Engineer: The target is a DUF4376 domain-containing protein: MPSLSKHDPLAIMPATAENITKVADVMQSMLITSKGSLRYTAEDERRMNAILRTLTPGDSTSTTAWKMADNSFVTLTFEELRDLMTEADSLAGPRIVSVFSRAQMLKGKLEAGERVTMRDIASEAWS

The starting nanobody, numbered sequentially, is: QVQLQESGGGLVQPGGSLRLSCAASGTLSLIGELGWYRQAPGKERELVASILPANFTAYAESVEGRFTISRDNVKNTLYLQMNSLKPEDTAMYYCRDKKSGSWGQGTQVTVSS

Predicted starting complex, target first:
């Protein structure tokens, strides 16, 4: 590990309620699935459903490639895509609740006059 | 592991500009913190610029207004546009994908008259 300066611009940059909301909106769509990190917006769900209708059930040569949140691609059969979507649907509710709860906690700190920084809303803070 | 390769460094006169690029052998995180760091001889490696989800950016005070971090998700590449370069910007510049923890080998930027 290289020796790192302790100066962190994010740790001294104040976050606003709007900053918290915008980051939370992004993070609530990001799910940790058995296939990896998946972005699962309403548009993603719509596209997955459309693609599912083009695949032949039971045919291991009937596949699609789906871009995961880390830009990697997974190759999926009908059953694998269906199962991923079922998993994603089950994760989405709890994820939205968890992200909203943290966003409200951080906004509450702002209302109380406590400090909230951009480091507090960095991506690692929501996992 | 993601392997990172920086490019675009070089020798430039004060006031000049350079654009650094960071290419990855794997995928740069769409939702992770991505950053540019620099290390001058005898000094610790310091964070220069970060890009967060929702495209929020942050900069070290010494570079704010002169440097711009950006990403191109199609090319899977992180950039640092450096304008109005000063001799104190001389350093080895590194990109980092904080989710993977990976560092590149760096690209040298030298600002000298």
């Amino acid at each position: 590990m290289p020796s790192l300066s302790k100066h962190d611009p994010l740790a001294i940059m104040p976050a606003t309620a709007e900053n918290i909301t915008k980051v939370a909106d992004v993070m609530q769509s990001m799910l940790i699935t058995s296939k990896g990190s998946l972005r699962y917006t309403a548009e993603d769900e719509r596209r997955m459903n459309a693609i599912l209708r083009t695949l032949t059930p039971g045919d291991s040569t009937s596949t699609t490639a789906w871009k995961m949140a880390d830009n990697s691609f997974v190759t999926l059969t009908f059953e694998e895509l269906r199962d991923l979507m079922t998993e994603a649907d089950s994760l989405a509710g709890p994820r939205i609740v968890s992200v909203f709860s943290r966003a409200q906690m951080l906004k509450g700190k702002l209302e109380a006059g406590e400090r909230v920084t951009m480091r507090d809303i960095a991506s690692e803070a929501w996992s | 592991q993601v392997q990172l390769q920086e490019s675009g460094g070089g020798l430039v006169q004060p006031g000049g500009s350079l654009r650094l690029s960071c290419a990855a052998s794997g995928t740069l995180s769409l939702i992770g913190e991505l950053g540019w760091y620099r290390q001058a001889p005898g000094k610790e490696r310091e964070l220069v610029a970060s890009i967060l989800p929702a495209n929020f950016t942050a900069y070290a005070e010494s570079v704010e207004g002169r440097f711009t971090i950006s990403r191109d998700n199609v090319k899977n590449t992180l950039y640092l546009q450096m304008n109005s370069l000063k001799p104190e910007d001389t350093a080895m510049y590194y990109c980092r994908d904080k989710k993977s923890g990976s560092w590149g080998q760096g690209t040298q930027v030298t600002v000298s008259s």

Analyst: All structures and binding effects here come from computation, not measurement.

Engineer: Round one is L28R. I'm worried it might wreck binding. Should I be?

Analyst: Yes, binding is predicted to worsen sharply. The binder's L28, in CDR1, only grazes the target's D70 and N71. Arginine could in principle pair with that aspartate, but the variant finds no reliable placement, and such slight contacts don't explain why.

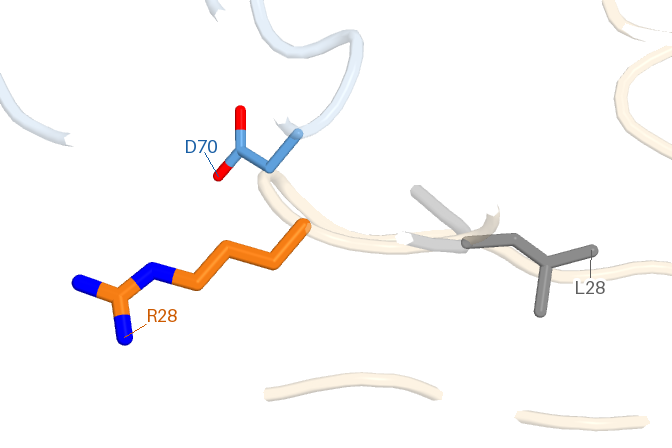
L28R laid onto the earlier pose near D70, with the old side chain gray, the new one orange and target residues blue. Here and below, any dashes link polar atoms that lie close in one sampled model; some don't hold up in repeat predictions, and the text doesn't count them.

Engineer: Describe the change in predicted affinity from L30I/L52V/F56H.

Analyst: It falls steeply, and the docking becomes uncertain. In the current lead, CDR1's L30 touches target N71, while CDR2's L52 and F56 cover a largely nonpolar patch including target L10, V23, M118 and A122. Shorter valine and more polar histidine may cover it less well, though the three effects can't be separated.

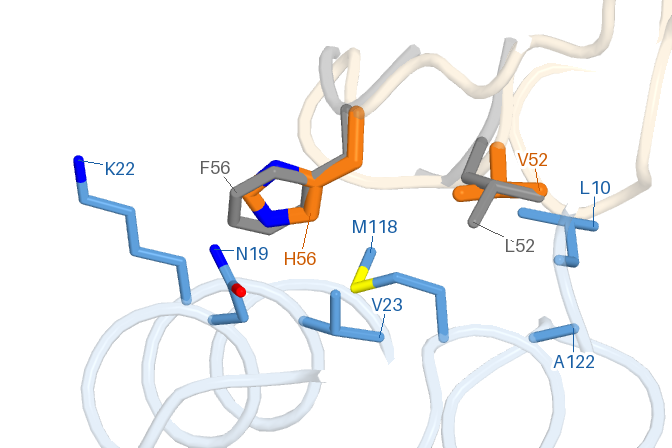
F56H and L52V with target L10, N19, K22, V23, M118 and A122.

Engineer: Does L52Y/P53I/A54G/K98E give better predicted affinity than the current lead has?

Analyst: No, far poorer, with no dependable binding mode. Three mutations reshape the CDR2 loop, where P53 rests on target V26, M27 and S123; losing proline and adding glycine could make it floppier. In CDR3, K98E removes the partner for a salt bridge with target E124.

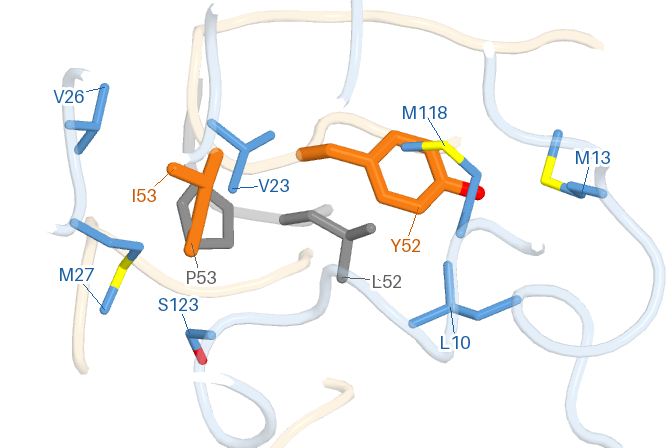
L52Y and P53I with target L10, V23, V26, M27, M118 and S123.

Engineer: Say what S50T does to the interaction.

Analyst: It loosens it in the prediction, leaving the placement unsure. CDR2's S50 just brushes target L10. Threonine adds only a methyl group, so I suspect there is little room for branching here.

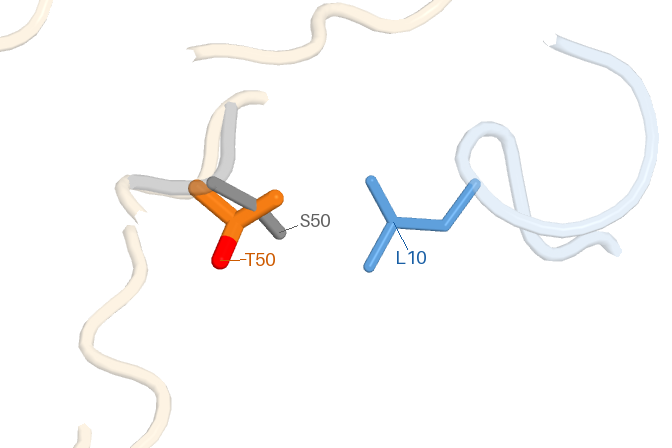
S50T beside target L10.

Engineer: Should I worry that R96Y will damage binding?

Analyst: Yes, predicted binding weakens. CDR3's R96 lightly touches target M1 and L4, whereas tyrosine makes no lasting contact. That seems too small a loss to explain the result.

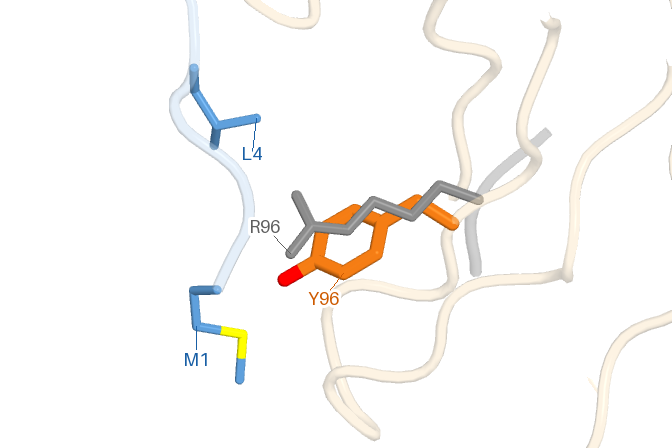
R96Y near target M1 and L4.

Engineer: How does predicted affinity change with E33W/L52F/F56Q/K98R?

Analyst: It drops a long way, and no convincing complex forms. CDR1's E33 has a salt bridge to target R119 that tryptophan cannot make. K98R keeps its charge, but L52F and F56Q alter both CDR2 side chains on target M118, so several causes are possible.

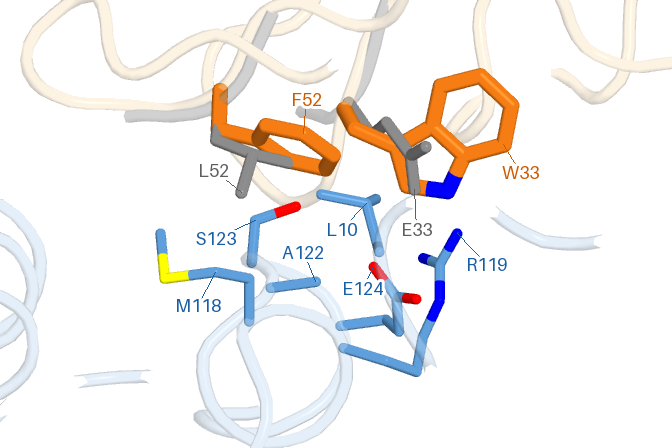
E33W and L52F laid onto the earlier pose, with target L10, M118, R119 and E124.

Engineer: Is I31V/L52F/A54G predicted to bind better than the current lead?

Analyst: No, much worse, with no settled orientation. Valine shortens CDR1's contact with target M30, glycine removes the methyl lying against target K22 and V23, and phenylalanine might crowd the space L52 occupies. No single mutation can be blamed.

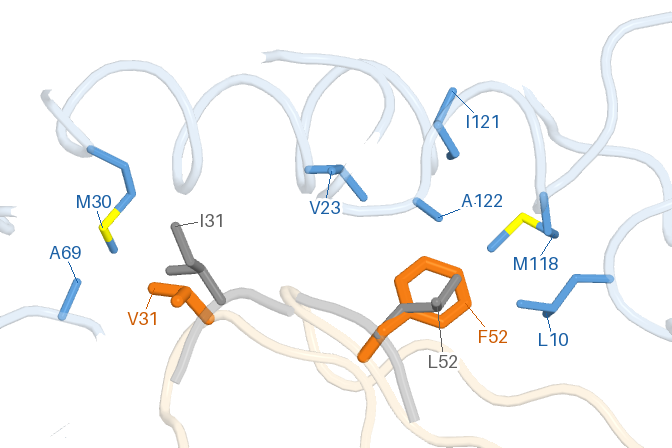
L52F and I31V with target L10, M30, M118 and A122.

Engineer: What does I31T do to the interaction?

Analyst: It tightens it in the model, and this becomes the current lead. I31 lies against target M30, with a backbone hydrogen bond to S123. Threonine touches both M27 and M30, although that bond isn't seen here and the binder's T27 slips off target N71. The smaller side chain may seat the loop differently, but the contacts only partly explain the gain.

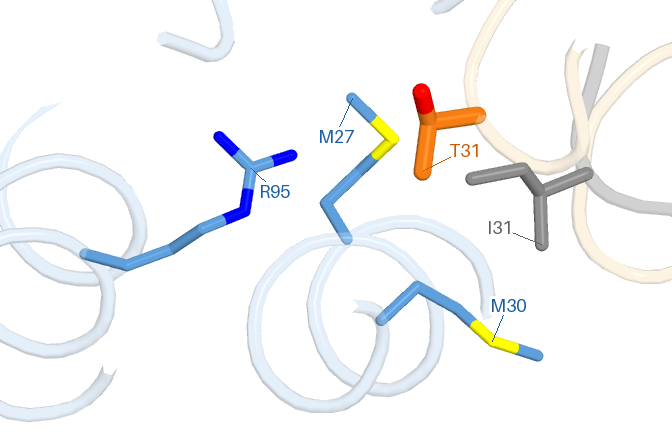
I31T with target M27, M30 and R95.

Engineer: Next is L30A/T31N/L52I. Could that ruin binding?

Analyst: It seems to leave predicted binding about the same, so the lead stays. Alanine largely gives up L30's contact with target A69. Asparagine loses target M27 but hydrogen-bonds to S37 and, through its backbone, S123. Isoleucine keeps L52's contacts with target L10 and A122. Gains and losses may cancel.

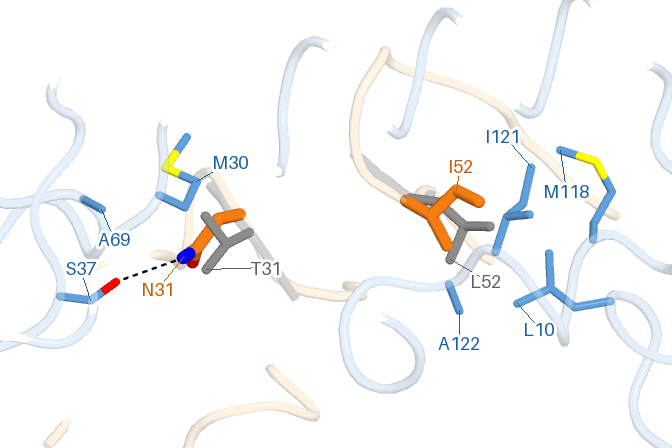
T31N and L52I, with the old binder laid onto the new pose, near target L10, M30, S37 and A122.

Engineer: Describe what T31M does to predicted affinity.

Analyst: It falls sharply. Methionine keeps threonine's contacts with target M27 and M30 and adds I32, while the binder's L52 picks up target M118. The contacts don't account for the drop: touching more residues need not mean a better fit.

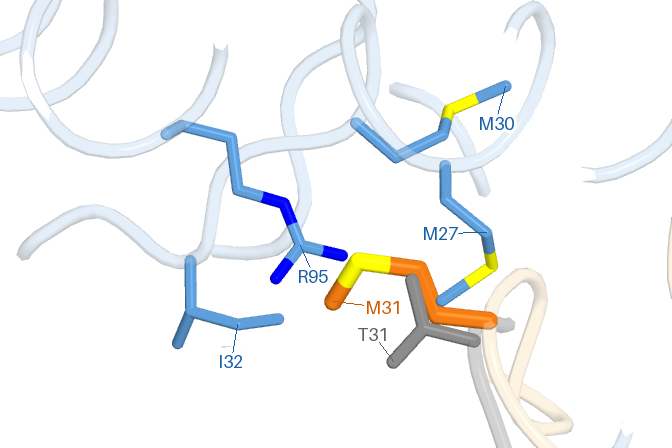
T31M with target M27, M30, I32 and R95.

Engineer: Does T27Y/S50I/A58F/Y59K beat the current lead on predicted affinity?

Analyst: No, it is far poorer, and its position on the target is unresolved. CDR1's T27 and CDR2's Y59 only skim target D70 and P9, respectively. Binder positions 50 and 58 both face target L10, so enlarging them together could cause crowding.

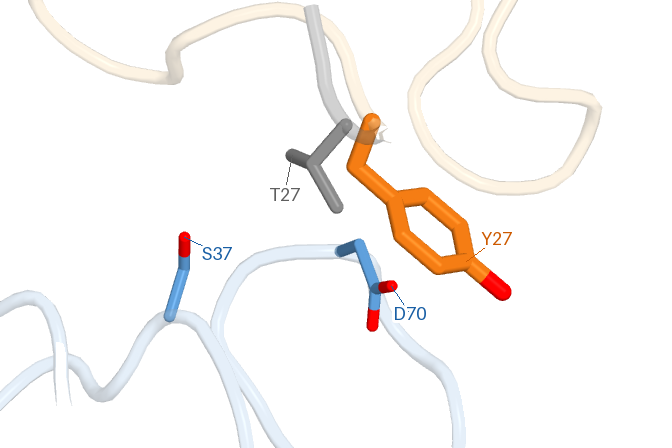
T27Y laid onto the earlier pose, near target S37 and D70.

Engineer: Say how L30F/S50A/F56T/Y59W affects the interaction.

Analyst: It is predicted to tighten greatly, and all four carry forward. Position 30 moves from target A69 to V26, M30 and R39. Alanine nestles against target L10, which serine only brushed, and tryptophan reaches M13. Threonine at 56 keeps target N19 and M118 but loses K22 and V23. The binder's L52 and A58 also gain target M118. Closer nonpolar packing is a plausible reason, with the credit shared.

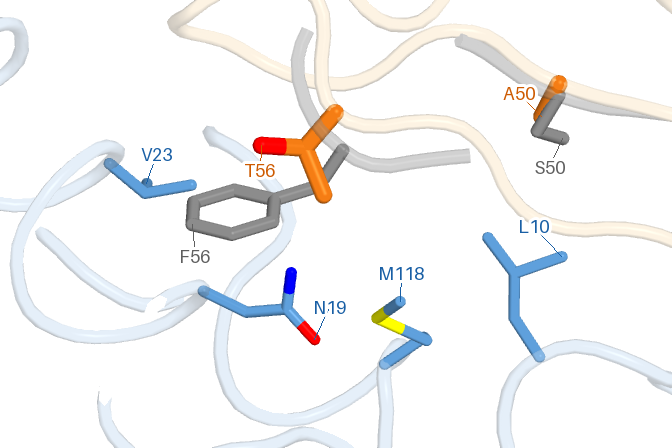
F56T and S50A, with the old binder laid onto the new pose, near target L10, N19, V23 and M118.

Engineer: I'm worried A58I might spoil binding. Should I be?

Analyst: Yes, predicted binding deteriorates badly, and no trustworthy arrangement emerges. The binder's A58 sits against target L10 and M118. Isoleucine suits that chemistry, so its bulk is the likelier problem.

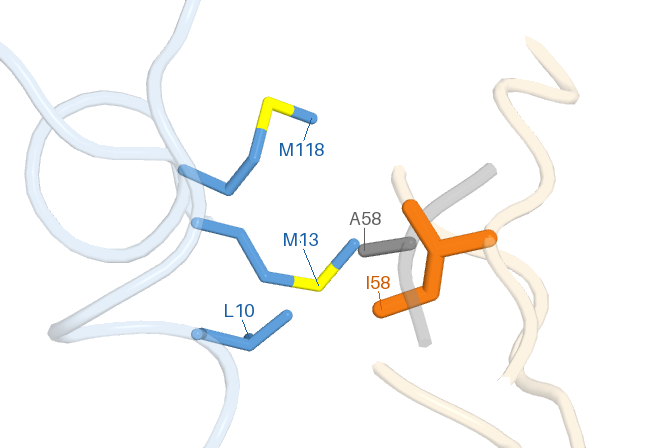
A58I with target L10, M13 and M118.

Engineer: What happens to predicted affinity with A50Y/P53T/A54L/D97V?

Analyst: It plunges, and the docking is ambiguous. The alanines touching target L10 and K22 both become bulky, and the proline on target V23, M27 and S123 goes. CDR3's D97 has no consistent contact to lose. I suspect a disrupted CDR2 fit, though nothing isolates it.

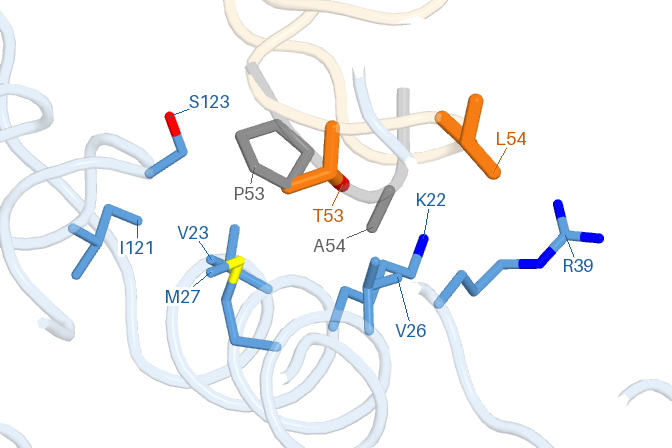
P53T and A54L with target K22, V23, V26, M27 and S123.

Engineer: Does F30I/T31F/K99Y give better predicted affinity than the current lead?

Analyst: Yes, better, and it takes over as the lead. Isoleucine at 30 only skims target V26 and R39. Phenylalanine at 31 now covers both, plus S29 and A69, while keeping M27, M30 and a backbone bond to S123, so the ring's role seems to move one position along. In CDR3, tyrosine hydrogen-bonds to target S37, which lysine only grazed, and leans on D70. The binder's P53 loses target S123. The individual contributions remain unknown.

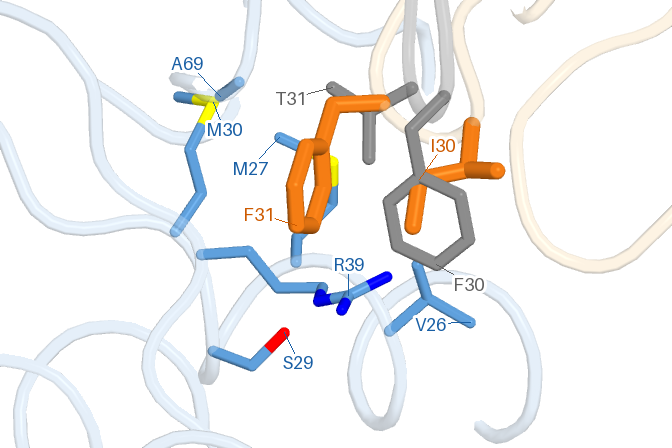
T31F and F30I with target V26, M27, S29, M30, R39 and A69.

Engineer: Tell me what F31A/A54D/T56Y/T57N does to the interaction.

Analyst: The modelled interaction loosens drastically, with no clear placement. Alanine removes F31's broadly contacting ring. Aspartate could pair with target K22, but any benefit is invisible here. Tyrosine adds bulk by target N19, V23 and M118, while CDR2's T57 has only faint contacts to lose.

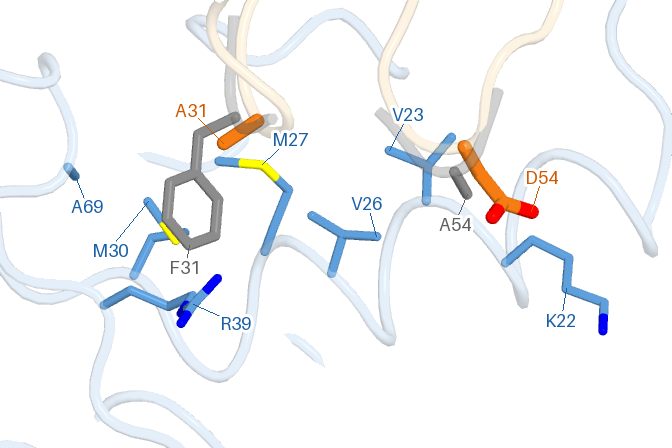
F31A and A54D with target K22, V26, M27, M30, R39 and A69.

Engineer: Is there reason to fear F31M/P53L/W59F will hurt binding?

Analyst: Yes, binding is predicted to be much weaker. Methionine keeps target M27 and M30 but loses V26, S29, R39 and A69, and phenylalanine at 59 hardly reaches M13. Leucine retains proline's contacts and adds target S123. Despite a few gains elsewhere, hydrogen bonds from the binder's T27 to target N71 and from framework E44 to target S3 disappear, suggesting a wider shift.

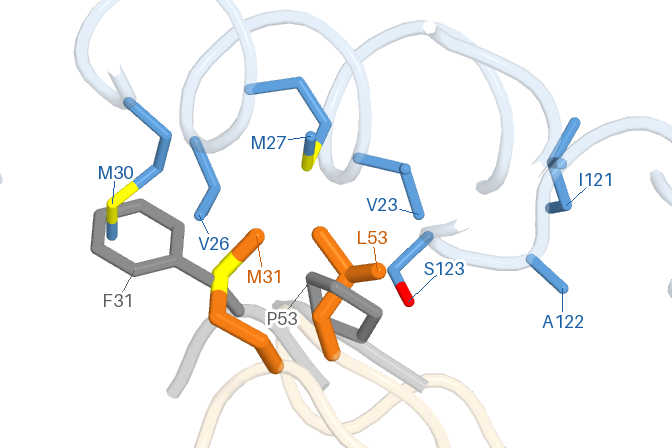
F31M and P53L with target V23, V26, M27, M30 and S123.

Engineer: Describe the change in predicted affinity from F31R.

Analyst: It falls. Arginine keeps target M30 and the backbone bond to S123, and adds a hydrogen bond to S37. But it loses the ring's other contacts and brings positive charge near target R95, which together probably outweigh the new bond.

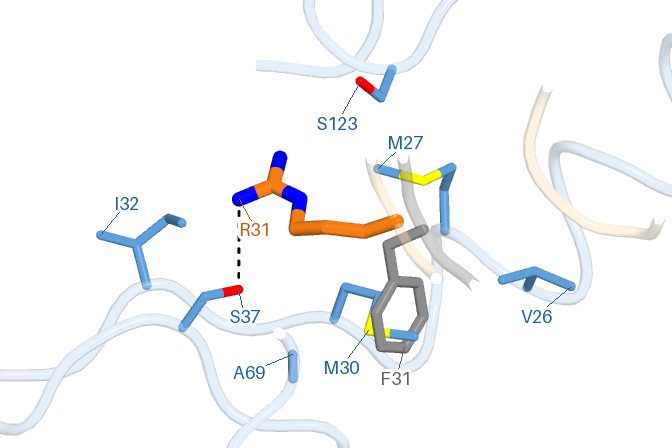
F31R with target V26, M27, M30, S37, A69 and S123.

Engineer: Does A58F improve predicted affinity over the current lead?

Analyst: No, it is far poorer. The ring keeps target L10 and reaches P9 and M13, but loses M118. The binder's A50 also loses target L10, and E44 loses target S3. As with isoleucine, extra bulk here seems to hold the surfaces apart.

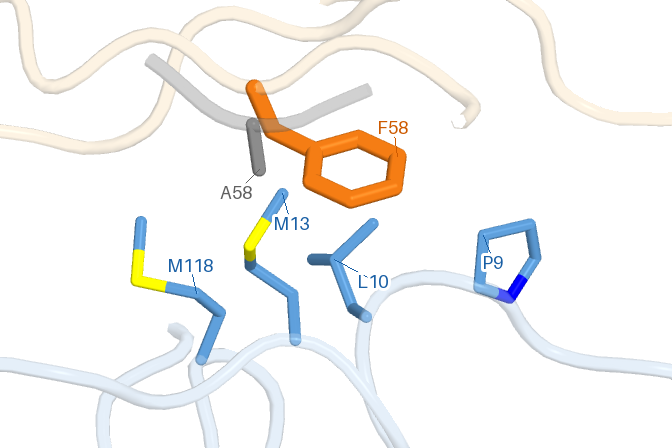
A58F with target P9, L10, M13 and M118.

Engineer: Which design is best overall, and what does this target want?

Analyst: The best carries L30I/I31F/S50A/F56T/Y59W/K99Y. It is predicted to bind far better than the start, with a confidently modelled interface: QVQLQESGGGLVQPGGSLRLSCAASGTLSIFGELGWYRQAPGKERELVAAILPANTTAWAESVEGRFTISRDNVKNTLYLQMNSLKPEDTAMYYCRDKYSGSWGQGTQVTVSS

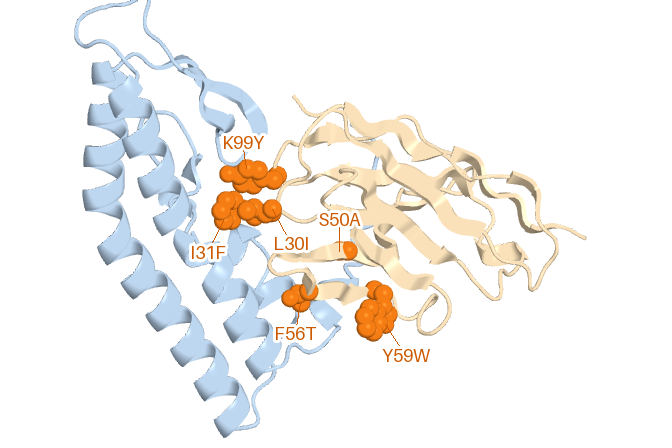
The final complex, with the target pale blue, the binder pale orange and side chains that differ from the start as orange spheres.

The predictions favor an aromatic ring in CDR1, best realized as F31 against target V26, M27, M30 and R39. In CDR2 they favor alanines at 50 and 58 beside target L10, an aliphatic residue at 52, and the compact P53, A54 and T56 along the target helix spanning N19 to M27. Farther out, W59 reaches target M13, and Y99 offers S37 a hydrogen bond. Many of these preferences rest on grouped mutations.

The best design also retains the binder's E33 salt bridge to target R119 and T27's hydrogen bonds to K67 and N71. Its framework residues Y37, E44, R45, L47 and W103 hold the target's N-terminal stretch, though none was varied.

The clearest things the predictions say to avoid are bulk at 58, threonine at 50, methionine or arginine at 31, and the mutations L28R and R96Y.